Client: A phenylalanine sits in the middle of the C-terminal strand of Universal stress protein F, from Gammaproteobacteria. How does an 89-residue minibinder meet that site?

The target sequence is: MFNHILIPVDLAHQEQLARLQESARLLIDGAGSITLLYVDPITVHKEALMTQLGEDQYAEHQREAEAQLQSLSESLEVENVTMNVVTREGSAHDQILEYASEISADAILMMASRPGLTDYFIGSTAERVVRHADCSVFVIR

The starting binder is: GKSKLTYEGLIASIDVLAILAPPNRDINDPKKSRSLIIDPDFKAKEGTGDVTVKDKDGKEHPFTADMKKVKESKDGDLSLYKAILKEKN

Consultant: Every structure here is modeled, and every effect on binding is an estimate untested by experiment. That phenylalanine is target F138, and binder V16 rests against it. Binder L17 and D15 make backbone hydrogen bonds with target V139 and R141, and D15 also forms a salt bridge with target R19. Binder L10, K71 and L80 cover a patch formed by target M1, F2, L26 and L27.

Client: In the first round, is predicted binding preserved, improved, or reduced following A18S and I19V?

Consultant: Improved, and this becomes the running best. Both sit in the binder's second strand. S18 only grazes target V137 and F138, much as alanine does, while V19 brushes the same pair where isoleucine has no steady contact. Binder D39 and P40 also gain contacts along target T118 to Y120. Neither substitution can be credited alone.

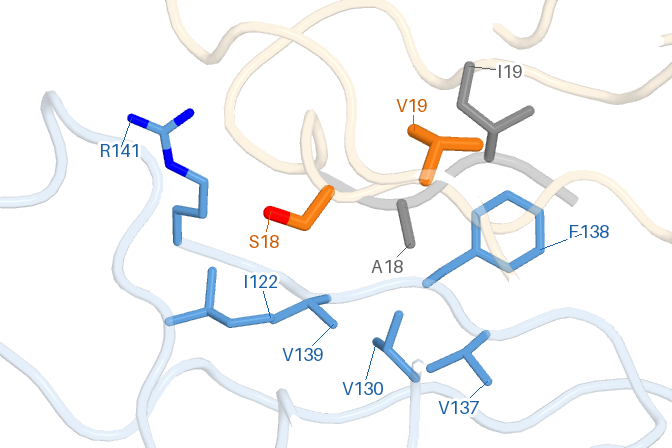
A18S and I19V with target residues including V137, F138 and V139, showing old side chains in gray, new ones in orange and the target in blue. In every panel, a dashed line is a polar contact in that particular model; the text goes by what most predictions agree on, which may be fewer bonds.

Client: Does K54L, in the fourth strand, reduce predicted binding?

Consultant: No, it holds at about the same level, and the running best stays. The lysine lies against target Y120, whereas leucine hardly reaches it. Binder D39 and P40 also lose contacts with target Y120 and T118, suggesting these contribute little.

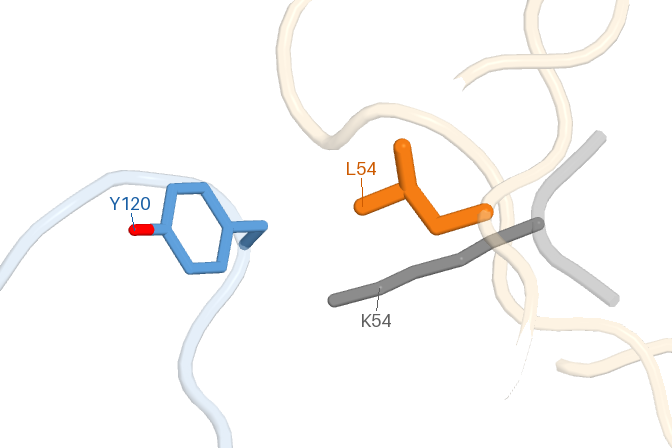
K54L with target Y120.

Client: Assess whether D39K with L78Y damages modeled binding.

Consultant: It does, severely, and both are dropped. In the running best, binder loop residue D39 touches target Y120 and hydrogen-bonds to it through the backbone, while L78, in another loop, leans on target E22 and S23. The variant has no reliable placement, so contacts cannot tell us whether the charge reversal or the larger ring is responsible.

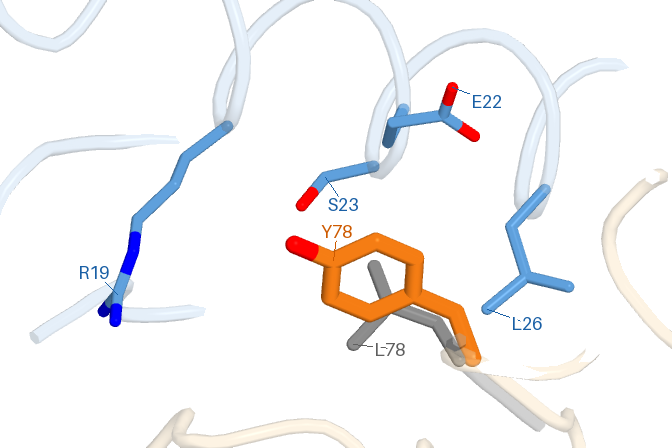
L78Y with target R19, E22, S23 and L26.

Client: Determine whether the A21P variant retains, exceeds, or falls short of the predicted binding of the running best.

Consultant: It exceeds it and takes its place. Alanine in this loop has no steady partner, but proline settles against target D134 and C135. The binder shifts: its V19 gains a backbone hydrogen bond with target V137, its R25 bonds to the backbone of target A133, and its P40 leaves target T118 to Y120. Proline restricts the backbone, which may hold the loop in a shape that extends the strand pairing.

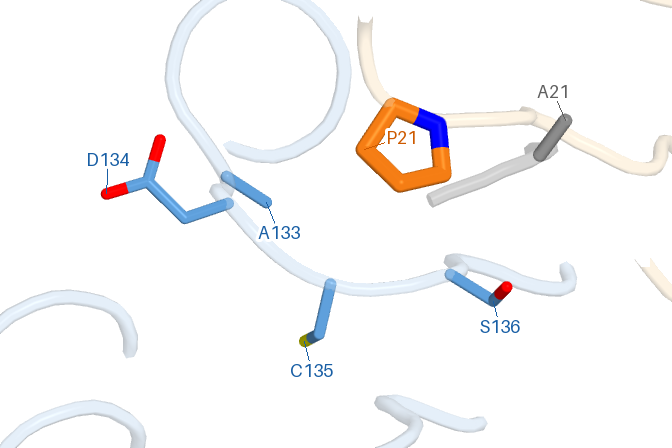
A21P with target A133, D134, C135 and S136, the old binder laid onto the new pose.

Client: Is computed binding preserved, improved, or reduced following A12L?

Consultant: Reduced, so alanine stays. From the first strand it touches target F138, and leucine additionally reaches target L26 and L27. However, binder P21 loses target D134 and C135, and binder R25 loses its bond to target A133. The added bulk may pry the far end of the interface loose.

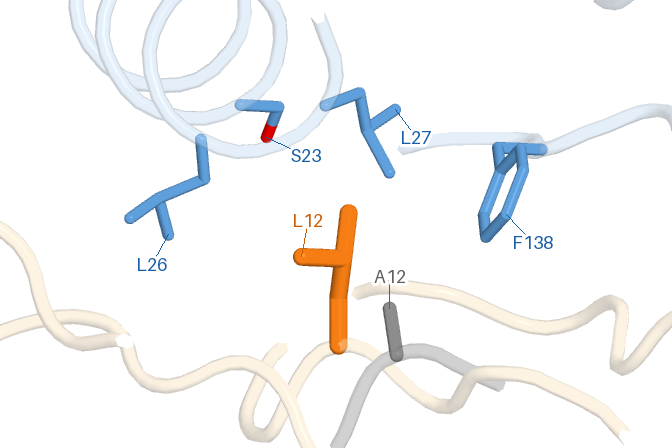
A12L with target S23, L26, L27 and F138.

Client: Does D15E reduce expected binding?

Consultant: Yes, it reduces it, and it is not kept. Aspartate in this loop pairs backbone to backbone with target R141. Glutamate merely rests against R141 and forms a salt bridge with target R19, while the pose shifts and binder P21 loses its contacts. The new charge pair apparently cannot repay those losses.

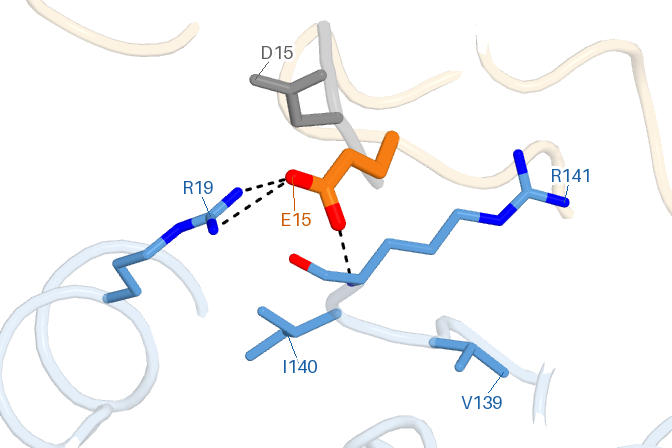
D15E with target R19, V139, I140 and R141.

Client: Assess whether L10A with S18M damages predicted binding.

Consultant: It does; it suffers, and the running best stands. Binder L10, in the first strand, covers target M1 and F2; alanine keeps F2 and meets F138 but gives up M1. Binder S18 now lies against target F138, which methionine only skims. Binder P21 again loses its contacts. Either size change could be at fault.

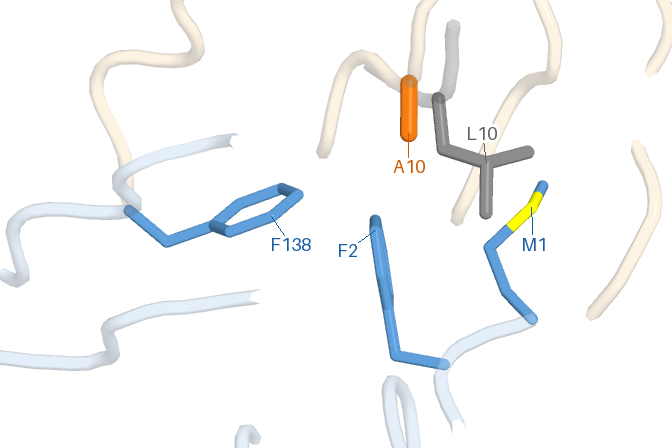
L10A with target M1, F2 and F138.

Client: Determine whether the variant with L10F and V16D retains, exceeds, or falls short of the running best's modeled binding.

Consultant: It falls far short and is discarded. F10 keeps target F2 but loses M1. In the loop, D16 abandons valine's partner, target F138, for a salt bridge with target R19. The binder shifts, and its L17 loses the backbone bond to target V139. A charge probably suits the aromatic surface poorly, though this round doesn't separate the two substitutions.

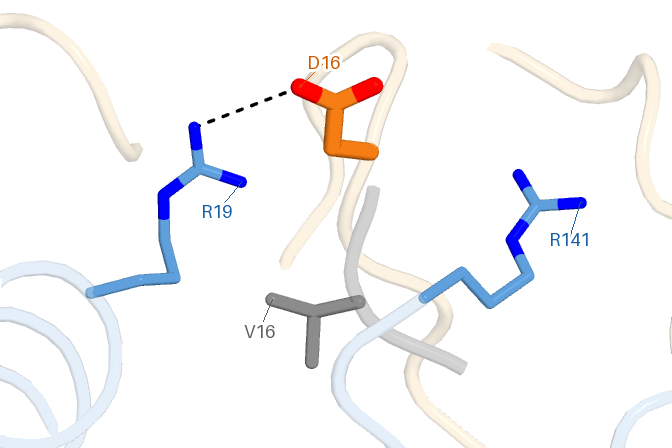
V16D with target R19 and R141, the old binder laid onto the new pose.

Client: Is predicted binding preserved, improved, or reduced following V19N and K71V?

Consultant: Greatly reduced, so neither carries forward. Binder V19 nestles against target V130 and V137. Binder K71, in the fifth strand, lies along target M1 and L26 and hydrogen-bonds to the backbone of target R25, L26 and I28. The variant yields no trustworthy pose. Plausibly, asparagine is too polar for the valine patch, and valine cannot cap the end of the target helix as lysine's amino group can.

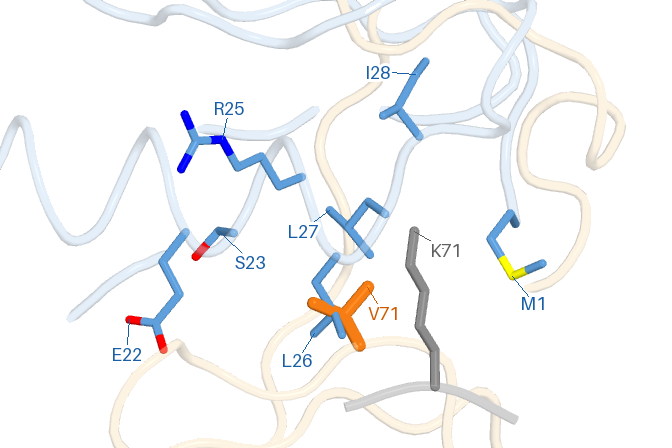
K71V with target residues including M1, R25, L26 and I28, the variant laid onto the earlier pose.

Client: Does P21M with R25G reduce computed binding?

Consultant: Yes, it reduces it, and the running best is unchanged. Binder P21 touches target D134 and C135, while binder R25 bonds to target A133 and forms a salt bridge with D134. Neither replacement in this loop holds a steady contact. The pose shifts and binder V19 loses its pairing with target V137, consistent with the loop supporting the neighboring strand.

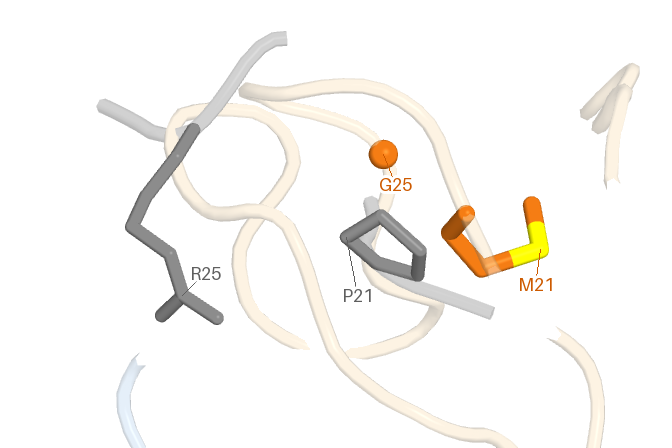
R25G and P21M, the old binder laid onto the new pose, with no target residue close enough to draw.

Client: Assess whether V16A with K54Q damages expected binding.

Consultant: It does; it suffers, and both are left behind. Alanine loses valine's hold on target F138 and only brushes V139 to R141, while binder A12 also loses F138. Position 54 has no steady contact either way, so the smaller side chain at 16 is the likelier cause, though it isn't isolated.

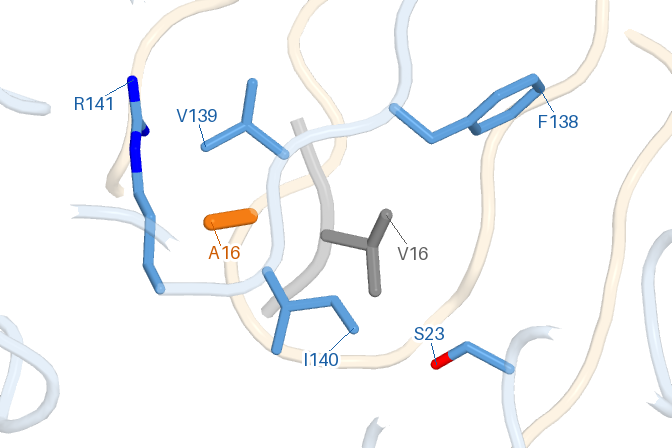
V16A with target S23, F138, V139, I140 and R141.

Client: Determine whether the variant with D15G and S35P retains, exceeds, or falls short of the running best's predicted binding.

Consultant: It exceeds it and becomes the running best. Glycine keeps the backbone bond to target R141. Proline, in another loop, grazes target V130 and R131 much as serine does, and binder P21 loses target D134. The contacts don't explain the gain or assign it to either substitution.

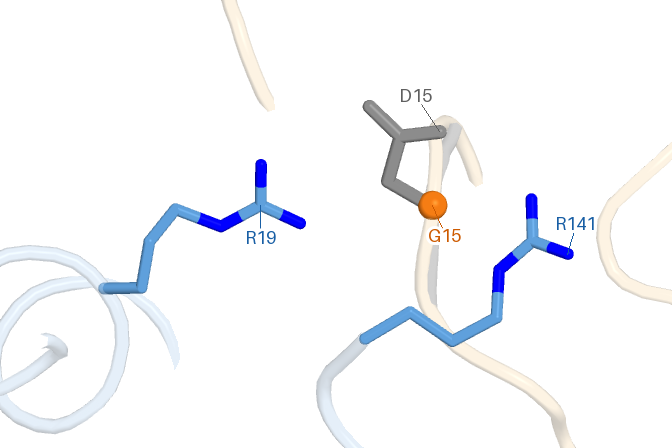
D15G with target R19 and R141.

Client: Is modeled binding preserved, improved, or reduced following G15F?

Consultant: Sharply reduced, so glycine remains. The ring lands on target F138 and I140, but the backbone bond from position 15 to target R141 disappears. The binder shifts, and its A12 and V16 both lose F138. The ring seems to compete for a surface that is already covered.

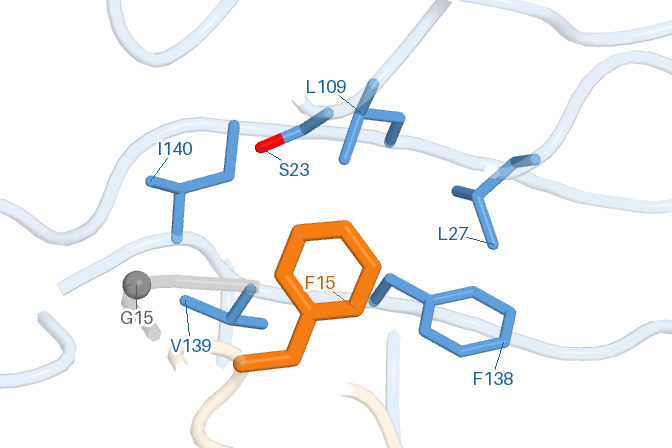
G15F with target residues including L27, F138 and I140, the old binder laid onto the new pose.

Client: Does A12L reduce predicted binding on the present running best?

Consultant: Yes, by a large margin, and it is dropped again. Leucine once more adds target L26 and L27 to alanine's contact with F138. This time binder S73 loses its hydrogen bond and packing with target E22. Setbacks in both backgrounds suggest there is little room here.

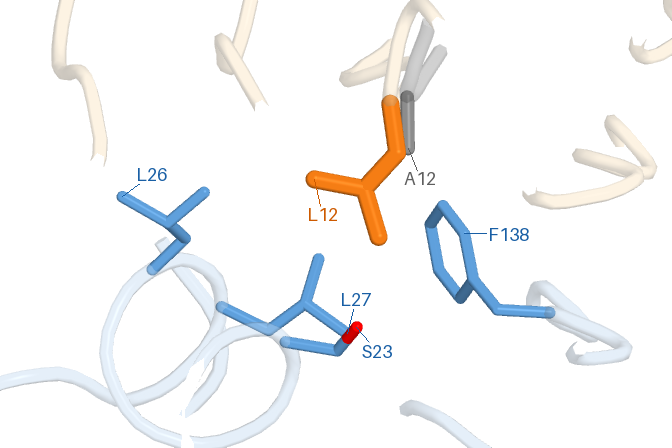
A12L with target S23, L26, L27 and F138.

Client: Assess whether I14P damages computed binding.

Consultant: It doesn't; it improves, giving a new running best. Isoleucine in this loop makes a backbone hydrogen bond to target R19, which proline scarcely touches. Binder V16 gains target I140, while binder L78 leaves target E22 and S23. Proline may stiffen the turn in a shape that seats V16 better.

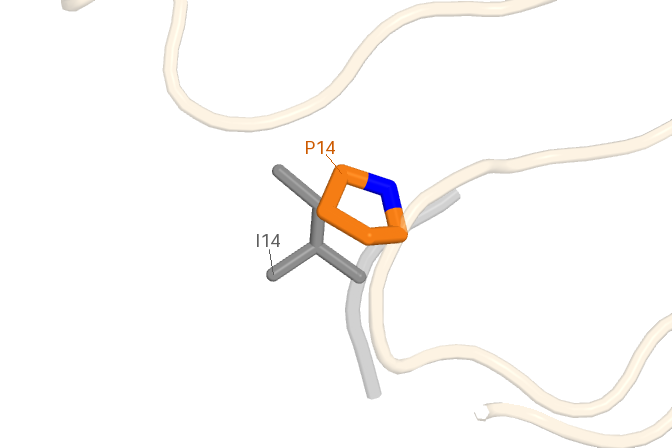
I14P, with no target residue close enough to draw.

Client: Determine whether the K54R variant retains, exceeds, or falls short of the running best's expected binding.

Consultant: It roughly retains it, and lysine stays. Both side chains are positive and only skim target Y120, as would fit a peripheral position.

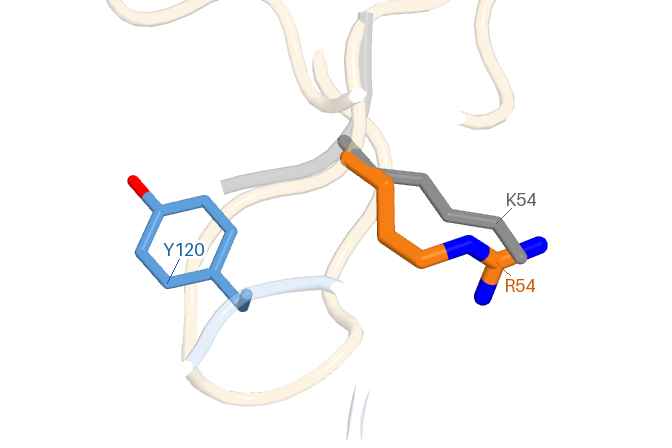
K54R with target Y120.

Client: Which design comes out best overall?

Consultant: The one carrying I14P, D15G, A18S, I19V, A21P and S35P. Its predicted binding is far better than the starting design's, and its interface is modeled with confidence.

Its sequence is: GKSKLTYEGLIASPGVLSVLPPPNRDINDPKKSRPLIIDPDFKAKEGTGDVTVKDKDGKEHPFTADMKKVKESKDGDLSLYKAILKEKN

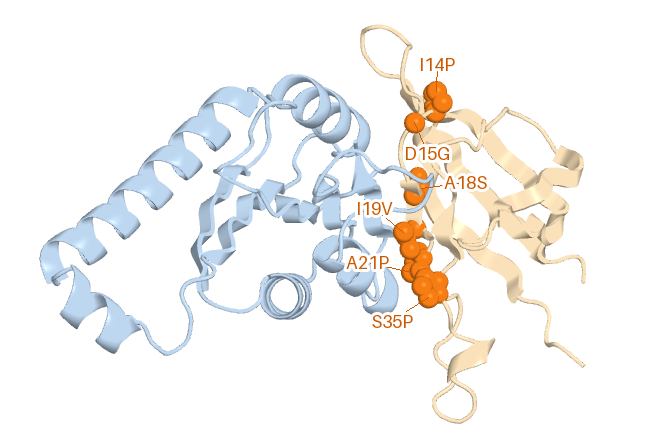
The whole final complex, with the target pale blue, the binder pale orange and side chains that differ from the start as orange spheres.

Client: What does this target want from a binder?

Consultant: The predictions favor a strand that pairs with the target's own, with binder L17 and V19 bonding to the backbone of target V139 and V137 and laying nonpolar side chains on target I122 and V130. Around target F138 they favor compact binder residues: alanine at 12, valine at 16 and serine at 18. In the flanking loops they favor proline at 14 and 21, each supported by a single substitution, while G15 and P35 are supported only as a pair.

The favored model also has binder R25 forming a salt bridge with target D134, binder K71 capping the target helix, and binder S73 bonding to target E22. Leucines at binder 10 and 80 cover target M1, F2, L26 and L27. Binder position 54 tolerates leucine or arginine.

The predictions disfavor bulk at binder 12 or 15, even when it adds local contacts. Less certainly, since those substitutions come in pairs, they disfavor shrinking or charging 16, making 19 polar, and removing P21, R25 or K71 from the binder.